Designing a minibinder against a Rhodococcus DUF3263 domain-containing protein

Target sequence, possibly one domain of the protein: MKRTHTDDIAILDLALRWAPYGGVPSSEIWVAFGVSPERFYSTLAHILGTLAARGLSPEQRQSLEHLVLRHFRSPAVGRRLAQRTMR

Starting binder, 71 residues: MSSEEKLFEKLVKLMREKRPLVEEGKIDEKMFLKALKLIERYDDLDPEGREEFFKKEEKEFEEFIKELEKN

In silico complex, binder last:
């Protein structure tokens, strides 16, 4: 996925909007960006290490980091990753 | 691409295009919420579960698509 700075801000905004509710529903990710949750959270993890995320408060950053970690520890994601990494 | 993947992608595309009409009240919000839940249920499954789910729910995918295309 080729992203612009505007796309990165939109990704951060959606994640922040849903963070108090435990995460972005997969349907919202598909309808907002046309991508899978796996791709969305992978992209979010990357953005958190860039200048696009420099305006986040420590609290906001921690919340988004927790969402990313929670997503990749889910059983559904584990099955998908296992299917890809060995083949 | 499988027929189930084609219908999923078509529904997602229509929902992305038509979401502003829901906000304007031109498309029923309750129907749109049901479609969101269908997408979520499908997306949470592995490939075998998706195939089985699709056999049960293909008509619902098609009904949402038809409803969204009316607008």
């Amino acid at each position: 996925m080729k992203r612009t700075h505007t796309d990165d801000i939109a990704i951060l905004d959606l994640a922040l909007r849903w963070a108090p509710y435990g995460g972005v529903p997969s349907s919202e990710i598909w309808v907002a960006f046309g991508v899978s949750p796996e791709r969305f959270y992978s992209t979010l993890a990357h953005i958190l290490g860039t200048l696009a995320a420099r305006g986040l408060s420590p609290e906001q950053r921690q919340s988004l980091e927790h969402l990313v970690l929670r997503h990749f520890r889910s059983p559904a994601v584990g099955r998908r990753l296992a299917q890809r990494t060995m083949r | 691409m499988s027929s189930e993947e084609k219908l999923f992608e078509k529904l997602v595309k229509l929902m992305r295009e038509k979401r502003p009409l829901v906000e304007e009240g031109k498309i029923d919000e309750k129907m749109f919420l049901k479609a969101l839940k269908l997408i979520e249920r499908y997306d949470d499954l592995d490939p075998e579960g998706r195939e089985e789910f699709f056999k049960k729910e293909e008509k619902e995918f098609e009904e949402f698509i038809k409803e969204l295309e009316k607008n």

The site centres on a helical stretch of the target, where polar Ser26, Ser27 and Glu28 precede hydrophobic Trp30 and Val31. From the binder's first helix, Phe8 and Val12 rest against target Trp30, while Met15, Arg16 and Arg19 gather around target Val31. The binder's second helix contributes Leu36, Ile39 and Asp43.

All structures and outcomes here are computed predictions, plausible but unconfirmed by measurement. Each step mutates the best design so far, and residues belong to the binder unless marked as the target's.

1. Would lysine in place of Leu36, with aspartate in place of Glu40, improve our starting design? No, the prediction is a large setback. On the second helix, Leu36 lies against target Ser27 and Val31, while Glu40 only grazes target Pro25, Ser26 and Ser27. The variant cannot be placed reliably on the target, so there are no new contacts to explain the loss.

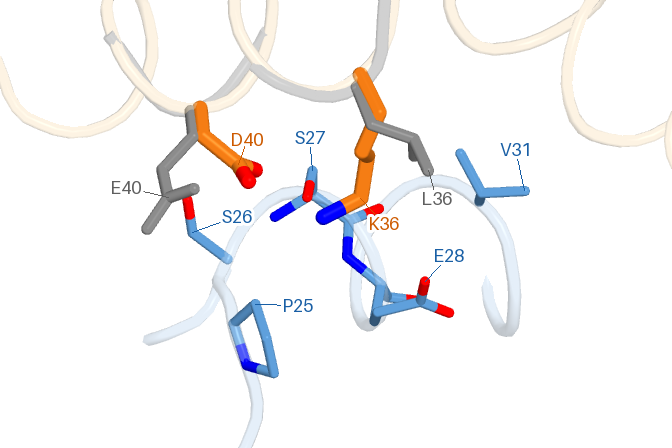
Lysine in place of Leu36 and aspartate in place of Glu40, overlaid on the earlier pose, with old side chains gray, new ones orange and target residues, including Ser27 and Val31, blue. The close-ups each come from a single predicted structure, whose polar contacts are dashed; only those that persist from model to model count as bonds in the text.

2. Is the effect on affinity of phenylalanine in place of Arg16 and glutamine in place of Arg19 positive, negative or null? Strongly negative, as modelled. Arg16 hydrogen-bonds to the backbone of target Val31 and Ala32, and Arg19 forms a salt bridge with target Glu28. Phenylalanine's ring cannot donate those bonds and glutamine has no charge, which may be why no dependable binding mode emerges.

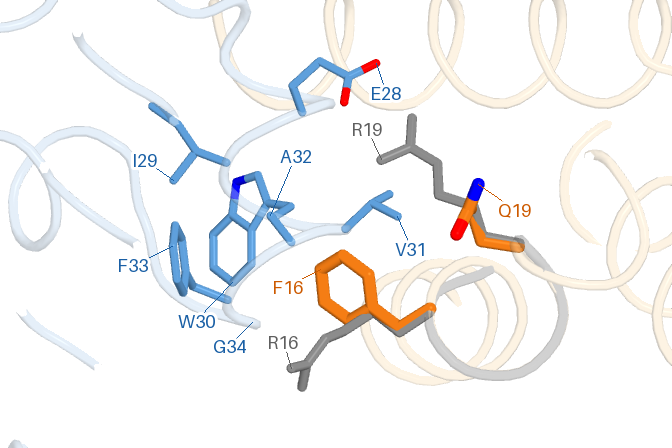
Phenylalanine in place of Arg16 and glutamine in place of Arg19, overlaid on the earlier pose beside target Glu28 through Gly34.

3. Is my colleague right that glycine in place of Phe8, with phenylalanine in place of Val12, weakens binding? Yes, predicted binding is far poorer. Both original side chains touch target Trp30, and the variant has no clear placement. Glycine removes one hydrophobic surface while phenylalanine may crowd the other, and either could be responsible.

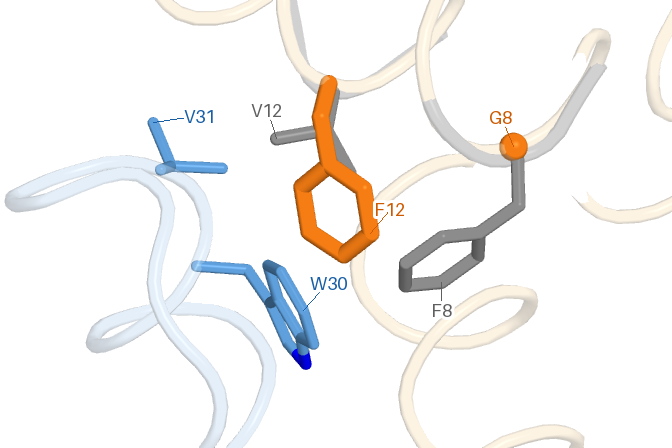
Glycine in place of Phe8 and phenylalanine in place of Val12, overlaid on the earlier pose near target Trp30 and Val31.

4. Would switching to aspartate in place of Glu40 and glutamate in place of Lys66 improve our hit? Yes, it is a predicted improvement, and both mutations are kept. Where Glu40 made only glancing contact, Asp40 hydrogen-bonds to the backbone of target Ser26 and Ser27 and to the latter's hydroxyl. The shorter side chain seems to position its carboxylate well for these donors. Hydrogen bonds also appear from the Leu36 backbone to target Ser27 and from Asp44 to target Ser26, though Ile39 loses touch with target Trp30. Position 66, on the third helix, has no lasting contact either way, so Asp40 is the likelier, but unproven, cause.

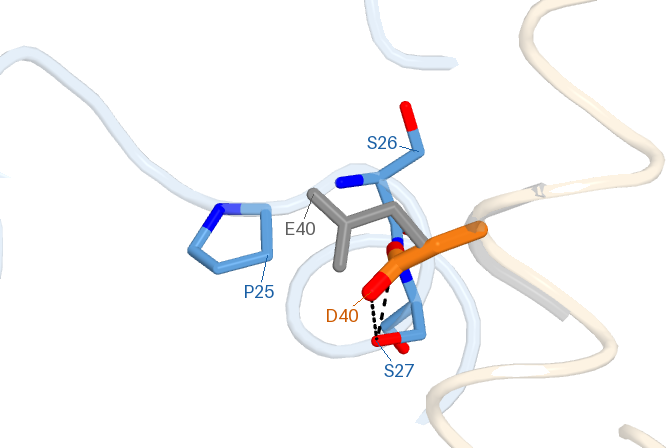
Aspartate in place of Glu40, beside target Pro25, Ser26 and Ser27.

5. Do lysine in place of Leu36 and serine in place of Asp43 have a positive, negative or null effect? Positive for computed affinity, and both are carried forward. Lys36 stays against target Ser27, losing the backbone hydrogen bond but gaining a salt bridge with target Glu28. Ser43 keeps the hydrogen bond to target Trp30 while giving up aspartate's other contacts, including a salt bridge with target Arg80. Ile39 regains its contact with target Trp30. This design differs from the step 1 variant only by Ser43 and Glu66, so the value of Lys36 with Asp40 appears to depend on context.

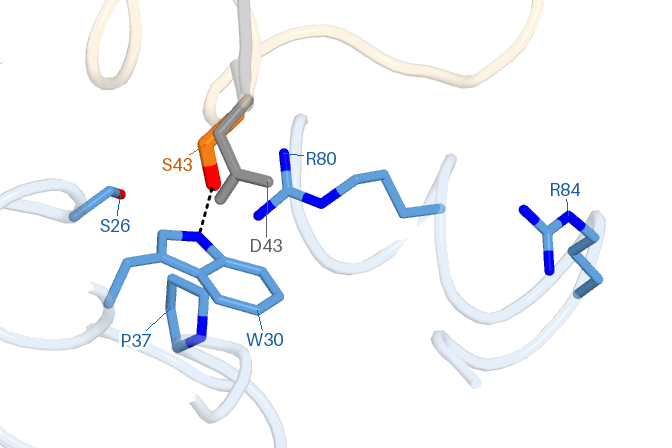
Serine in place of Asp43, with target Ser26, Trp30, Pro37, Arg80 and Arg84.

6. Is it true, as my colleague thinks, that a variant with methionine in place of Glu9 and asparagine in place of Glu57 binds more poorly than the best design so far? Yes, it is expected to bind far more poorly. Neither glutamate, on the first and third helices respectively, holds a steady contact with the target, yet the variant finds no convincing position. The contacts do not explain this.

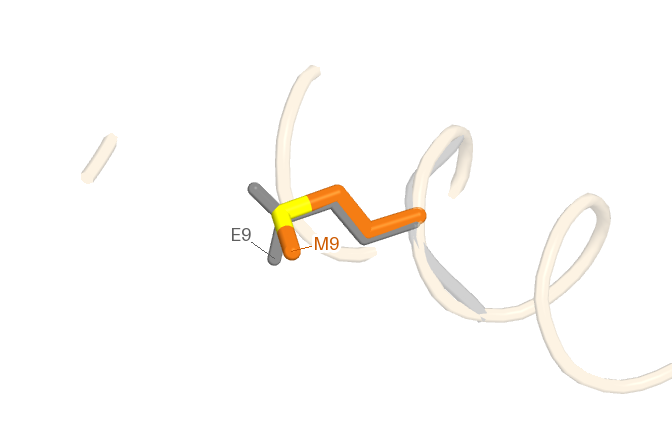
Methionine in place of Glu9, overlaid on the earlier pose, with no target residue near enough to draw.

7. Would we gain from glutamine in place of Glu5 and tryptophan in place of Val12? No, this is a major predicted setback. Glu5 has no regular target partner, whereas Val12 sits against target Trp30. The variant's placement is uncertain, perhaps because a bulky indole cannot fit where valine did.

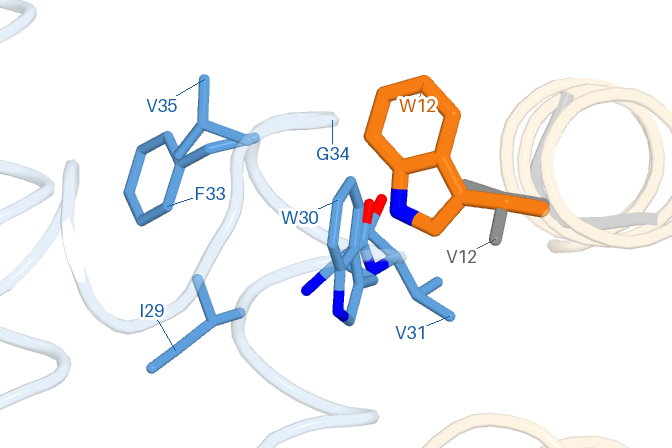
Tryptophan in place of Val12, overlaid on the earlier pose near target Trp30, Val31 and their neighbours.

8. Is the effect of tyrosine in place of Phe8 and isoleucine in place of Arg19 positive, negative or null? Sharply negative for modelled affinity. The binder adopts a different pose: position 8 leaves target Trp30 to hydrogen-bond with target Ser27, and position 19 leaves target Val31 for target Arg17, Trp18 and Tyr21. These new contacts apparently do not make up for the arrangement they replace.

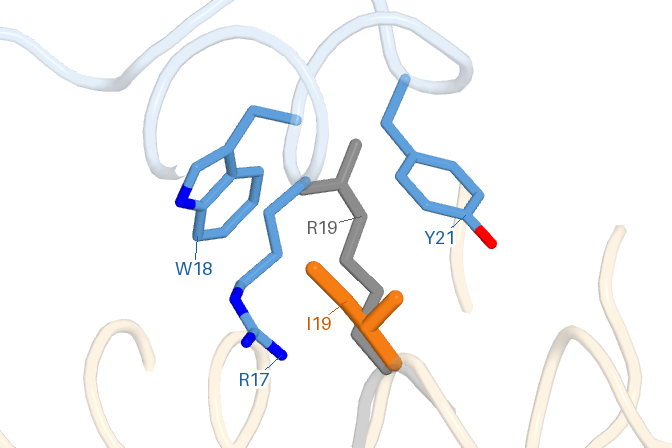
Isoleucine in place of Arg19, near target Arg17, Trp18 and Tyr21, with the old binder overlaid on the new pose.

9. My colleague expects weaker binding with methionine in place of Arg16 and serine in place of Arg19; do you agree? Yes, it is predicted to be much weaker. Both arginines lean on target Val31, and Arg16 also touches target Phe33 and Gly34. No reliable complex emerges. Methionine resembles arginine's nonpolar stem but cannot supply its hydrogen bonds, and serine may be too short to reach the target.

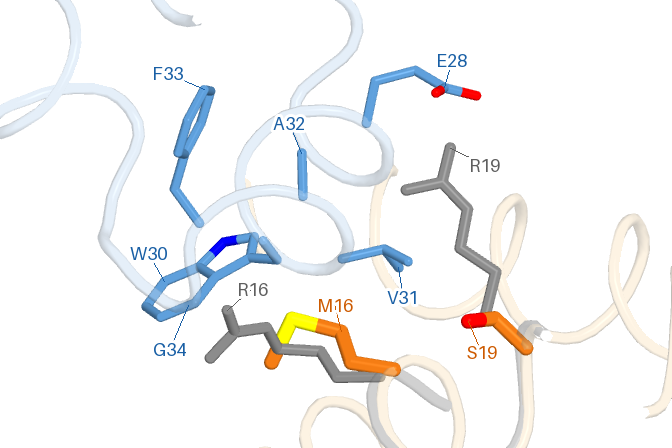
Methionine in place of Arg16 and serine in place of Arg19, overlaid on the earlier pose beside target Glu28 and Trp30 through Gly34.

10. Would glutamine in place of Glu5, with methionine in place of Arg16, improve on the best design so far? No, the computed result is a large setback. Arg19 is intact this time, yet the binding mode is again unresolved. Since Glu5 makes no lasting contact, suspicion falls on the loss of Arg16's bonds to the target backbone, although Gln5 is not ruled out.

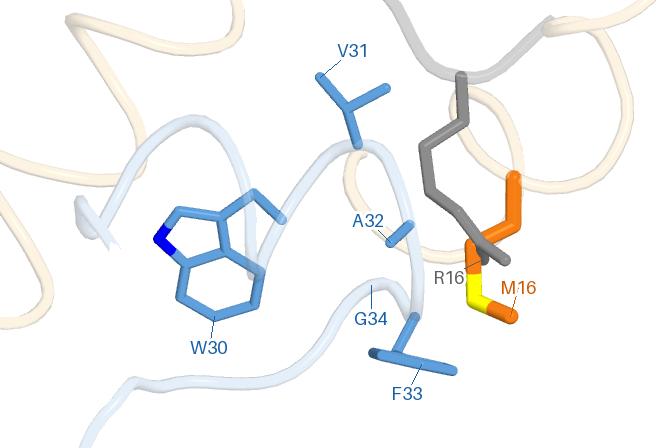
Methionine in place of Arg16, with target Trp30 through Gly34.

11. Do leucine in place of Val12 and leucine in place of Arg16 raise affinity, lower it or leave it alone? They lower predicted affinity greatly. Val12's contact with target Trp30 and Arg16's hold on the target backbone give way to an uncertain placement. Hydrophobic character alone seems insufficient at this pair of positions, where shape and hydrogen bonding probably matter too.

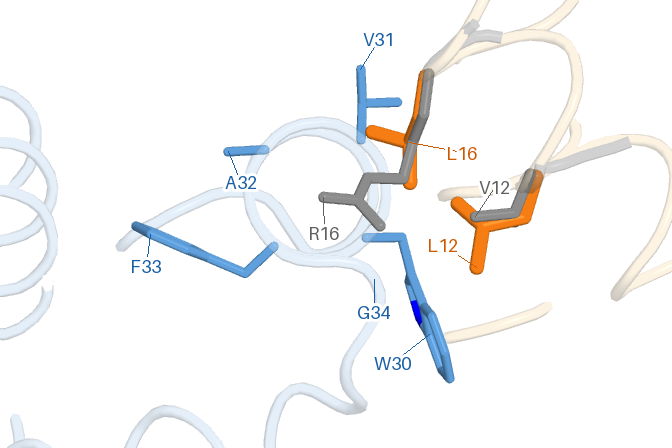
Leucine in place of both Val12 and Arg16, overlaid on the earlier pose beside target Trp30 through Gly34.

12. Is my colleague correct that leucine in place of Lys36 and glutamate in place of Asp40 make a poorer binder? Yes, a far poorer one by prediction. Leu36 touches target Ser27 and Val31 but cannot form the salt bridge with target Glu28. Glu40 merely brushes target Ser26 and Ser27, where Asp40 made hydrogen bonds. This reversal supports the value of Lys36 and Asp40 as a pair in the present design, without separating their shares.

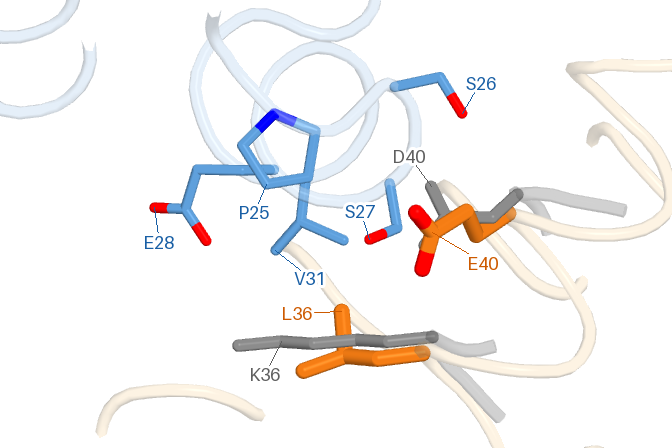
Leucine in place of Lys36 and glutamate in place of Asp40, with target Pro25 through Glu28 and Val31.

13. Would adopting lysine in place of Arg19 and alanine in place of Leu45 improve our hit? No, it is modelled as a lateral change, and the step 5 design stays. Lys19 touches target Val31 more lightly than arginine does, and in the loop after the second helix, Ala45 loses leucine's faint contact with target Arg80. These small losses appear tolerable, perhaps because lysine is still long and positively charged.

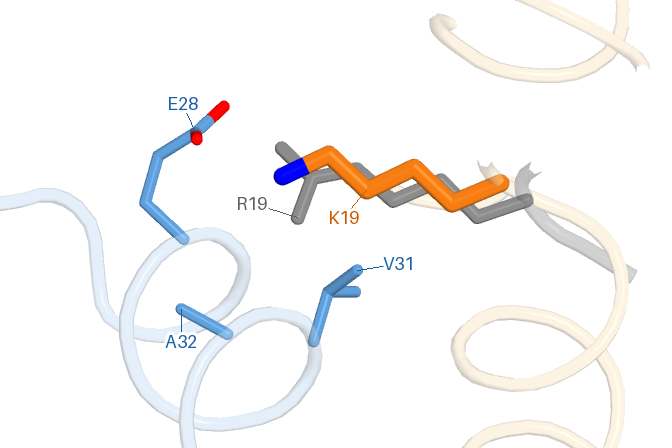
Lysine in place of Arg19, near target Glu28, Val31 and Ala32.

14. Is the effect of asparagine in place of Arg19 and phenylalanine in place of Asp40 positive, negative or null? Heavily negative for expected affinity. The variant has no trustworthy pose. A phenyl ring cannot reproduce Asp40's hydrogen bonds to target Ser26 and Ser27, and the short asparagine may also give up the contact with target Val31.

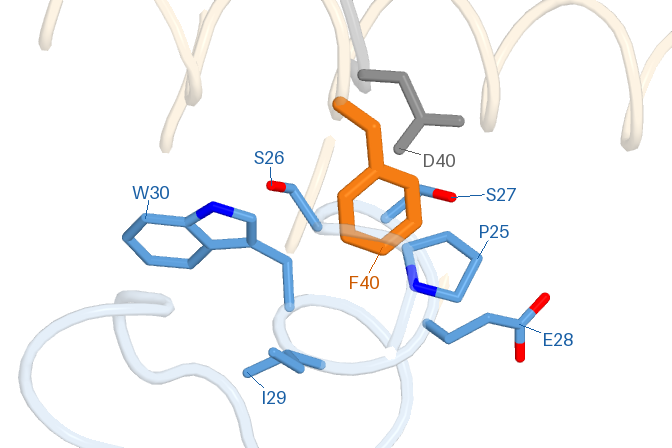
Phenylalanine in place of Asp40, overlaid on the earlier pose beside target Pro25 through Trp30.

15. Does binding suffer, as my colleague suspects, with glutamate in place of Arg16 and asparagine in place of Asp46? Yes, computed binding suffers severely. Backbone carbonyls such as those of target Val31 and Ala32 suit arginine's donor groups and would probably repel glutamate. Meanwhile, neutral asparagine cannot keep the salt bridge between Asp46, in the loop, and target Arg79. Either change could account for the lack of a well-defined complex.

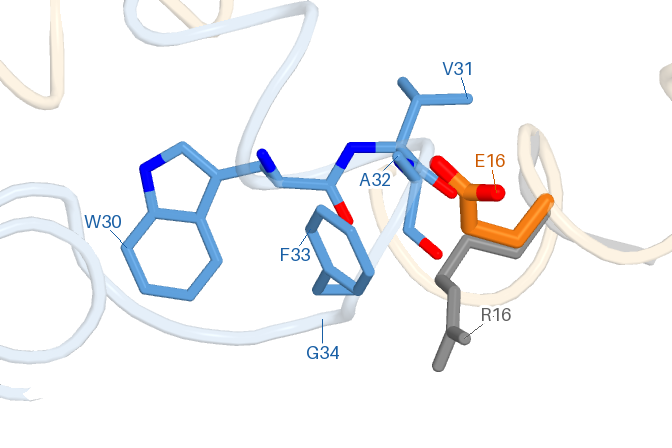
Glutamate in place of Arg16, overlaid on the earlier pose beside target Trp30 through Gly34.

16. Would leucine in place of Phe8 and asparagine in place of Asp40 give us a better design? No, a large setback is predicted. Leu8 still touches target Trp30, and Asn40 still hydrogen-bonds to target Ser26 and Ser27, so the contacts alone do not explain it. Possibly a neutral amide bonds more weakly than a carboxylate, or leucine covers the indole less well than an aromatic ring.

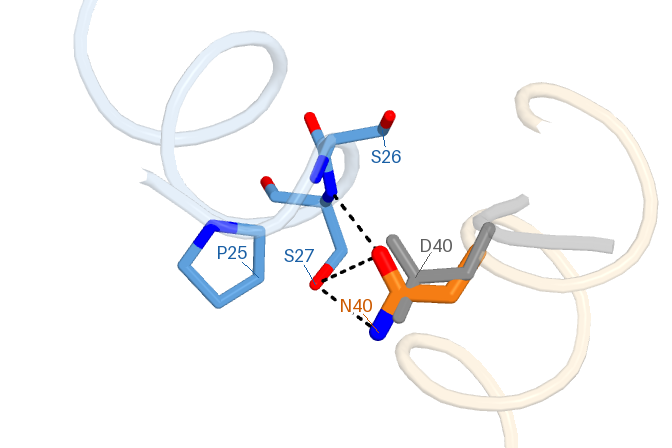
Asparagine in place of Asp40, with target Pro25, Ser26 and Ser27.

17. Are phenylalanine in place of Arg16 and glutamate in place of Leu45 positive, negative or null for affinity? Strongly negative, by prediction. Leu45 only skims target Arg80, and although glutamate could in principle pair with that residue, no credible pose shows it doing so. Losing Arg16's hydrogen bonds is again the likelier explanation.

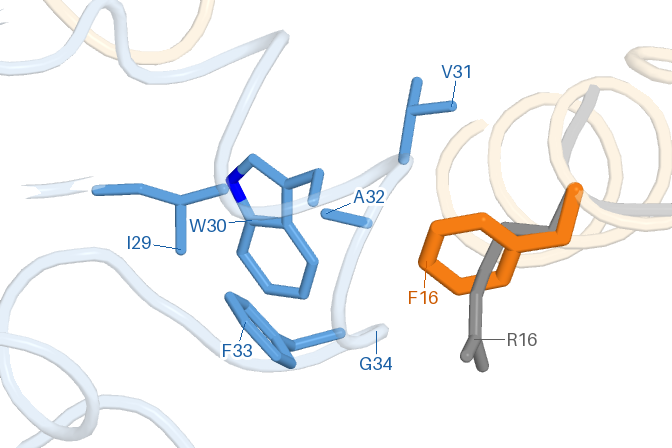
Phenylalanine in place of Arg16, overlaid on the earlier pose beside target Ile29 through Gly34.

18. Is my colleague right that threonine in place of Leu7 and lysine in place of Glu52 weaken binding? No, the variant is predicted to bind more strongly, and both mutations are kept. Neither position, on the first and third helices respectively, steadily touches the target before or after. Elsewhere, the Ser43 backbone gains a hydrogen bond to target Arg80, and Asp46 settles against target Arg79. The benefit may be indirect, and it cannot be assigned to either mutation.

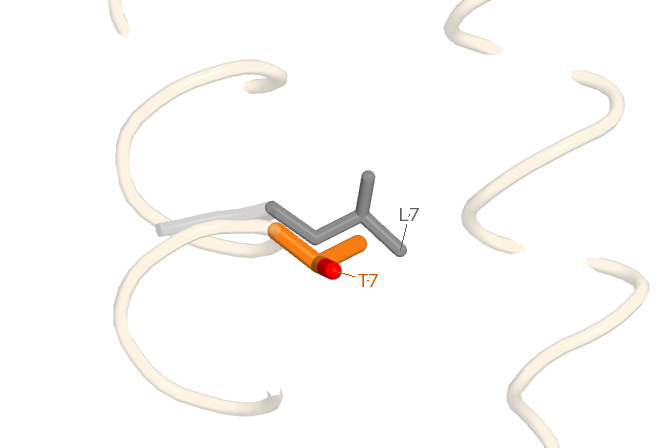
Threonine in place of Leu7, with no target residue near enough to draw.

19. Would methionine in place of Val12 and aspartate in place of Arg16 improve on the best design so far? No, the modelled outcome is a severe setback. The variant cannot be positioned with confidence. Aspartate cannot donate Arg16's hydrogen bonds to target Val31 and Ala32, and methionine may fit against target Trp30 less neatly than valine.

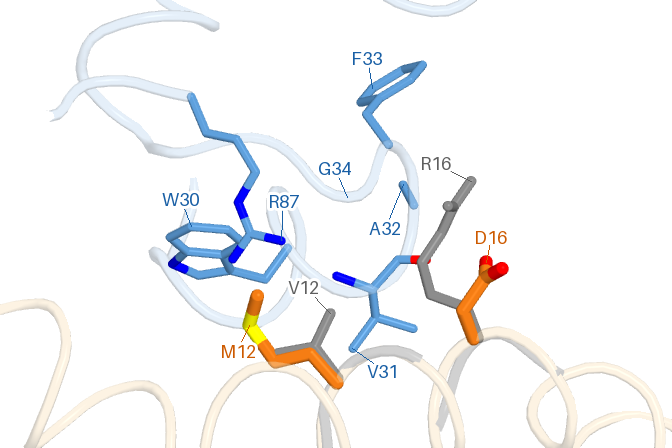
Methionine in place of Val12 and aspartate in place of Arg16, overlaid on the earlier pose with target Trp30 through Gly34 and Arg87.

The best design overall comes from step 18 and carries Thr7, Lys36, Asp40, Ser43, Lys52 and Glu66. It is predicted to be far better than the starting binder, and its interface is modelled with confidence.

Final sequence: MSSEEKTFEKLVKLMREKRPLVEEGKIDEKMFLKAKKLIDRYSDLDPEGREKFFKKEEKEFEEFIEELEKN

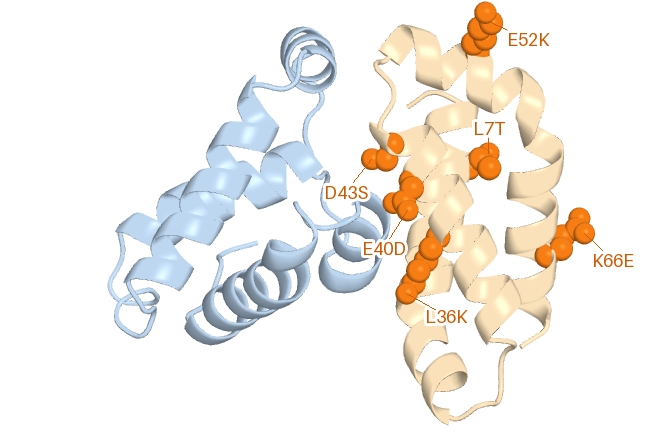
The whole final complex, with the target pale blue, the binder pale orange and side chains that differ from the start as orange spheres.

On the first helix, the predictions favor hydrophobic cover for target Trp30 and Val31, supplied by aromatic Phe8, compact Val12 and Met15. They also favor arginine at position 16 to hydrogen-bond with the target backbone. Every variant lacking it fares far worse, though each carries a second mutation. Position 19 appears to suit a long, positive side chain, either arginine or lysine.

On the second helix, the favored combination is Lys36 facing target Glu28, the short carboxylate of Asp40 at target Ser26 and Ser27, and Ile39 with the small, polar Ser43 at target Trp30. Asp44 bonds to target Ser26 and Arg80, Asp46 pairs with target Arg79, and Pro47 rests against target Arg79, Arg80 and Gln83.

With the caution that all mutations come in pairs, the predictions argue against replacing Phe8 or Arg16, enlarging Val12, putting a neutral residue at position 19, or exchanging Asp40 for a longer, neutral or aromatic side chain. Positions without target contacts also deserve care, since mutations there move predicted binding in both directions.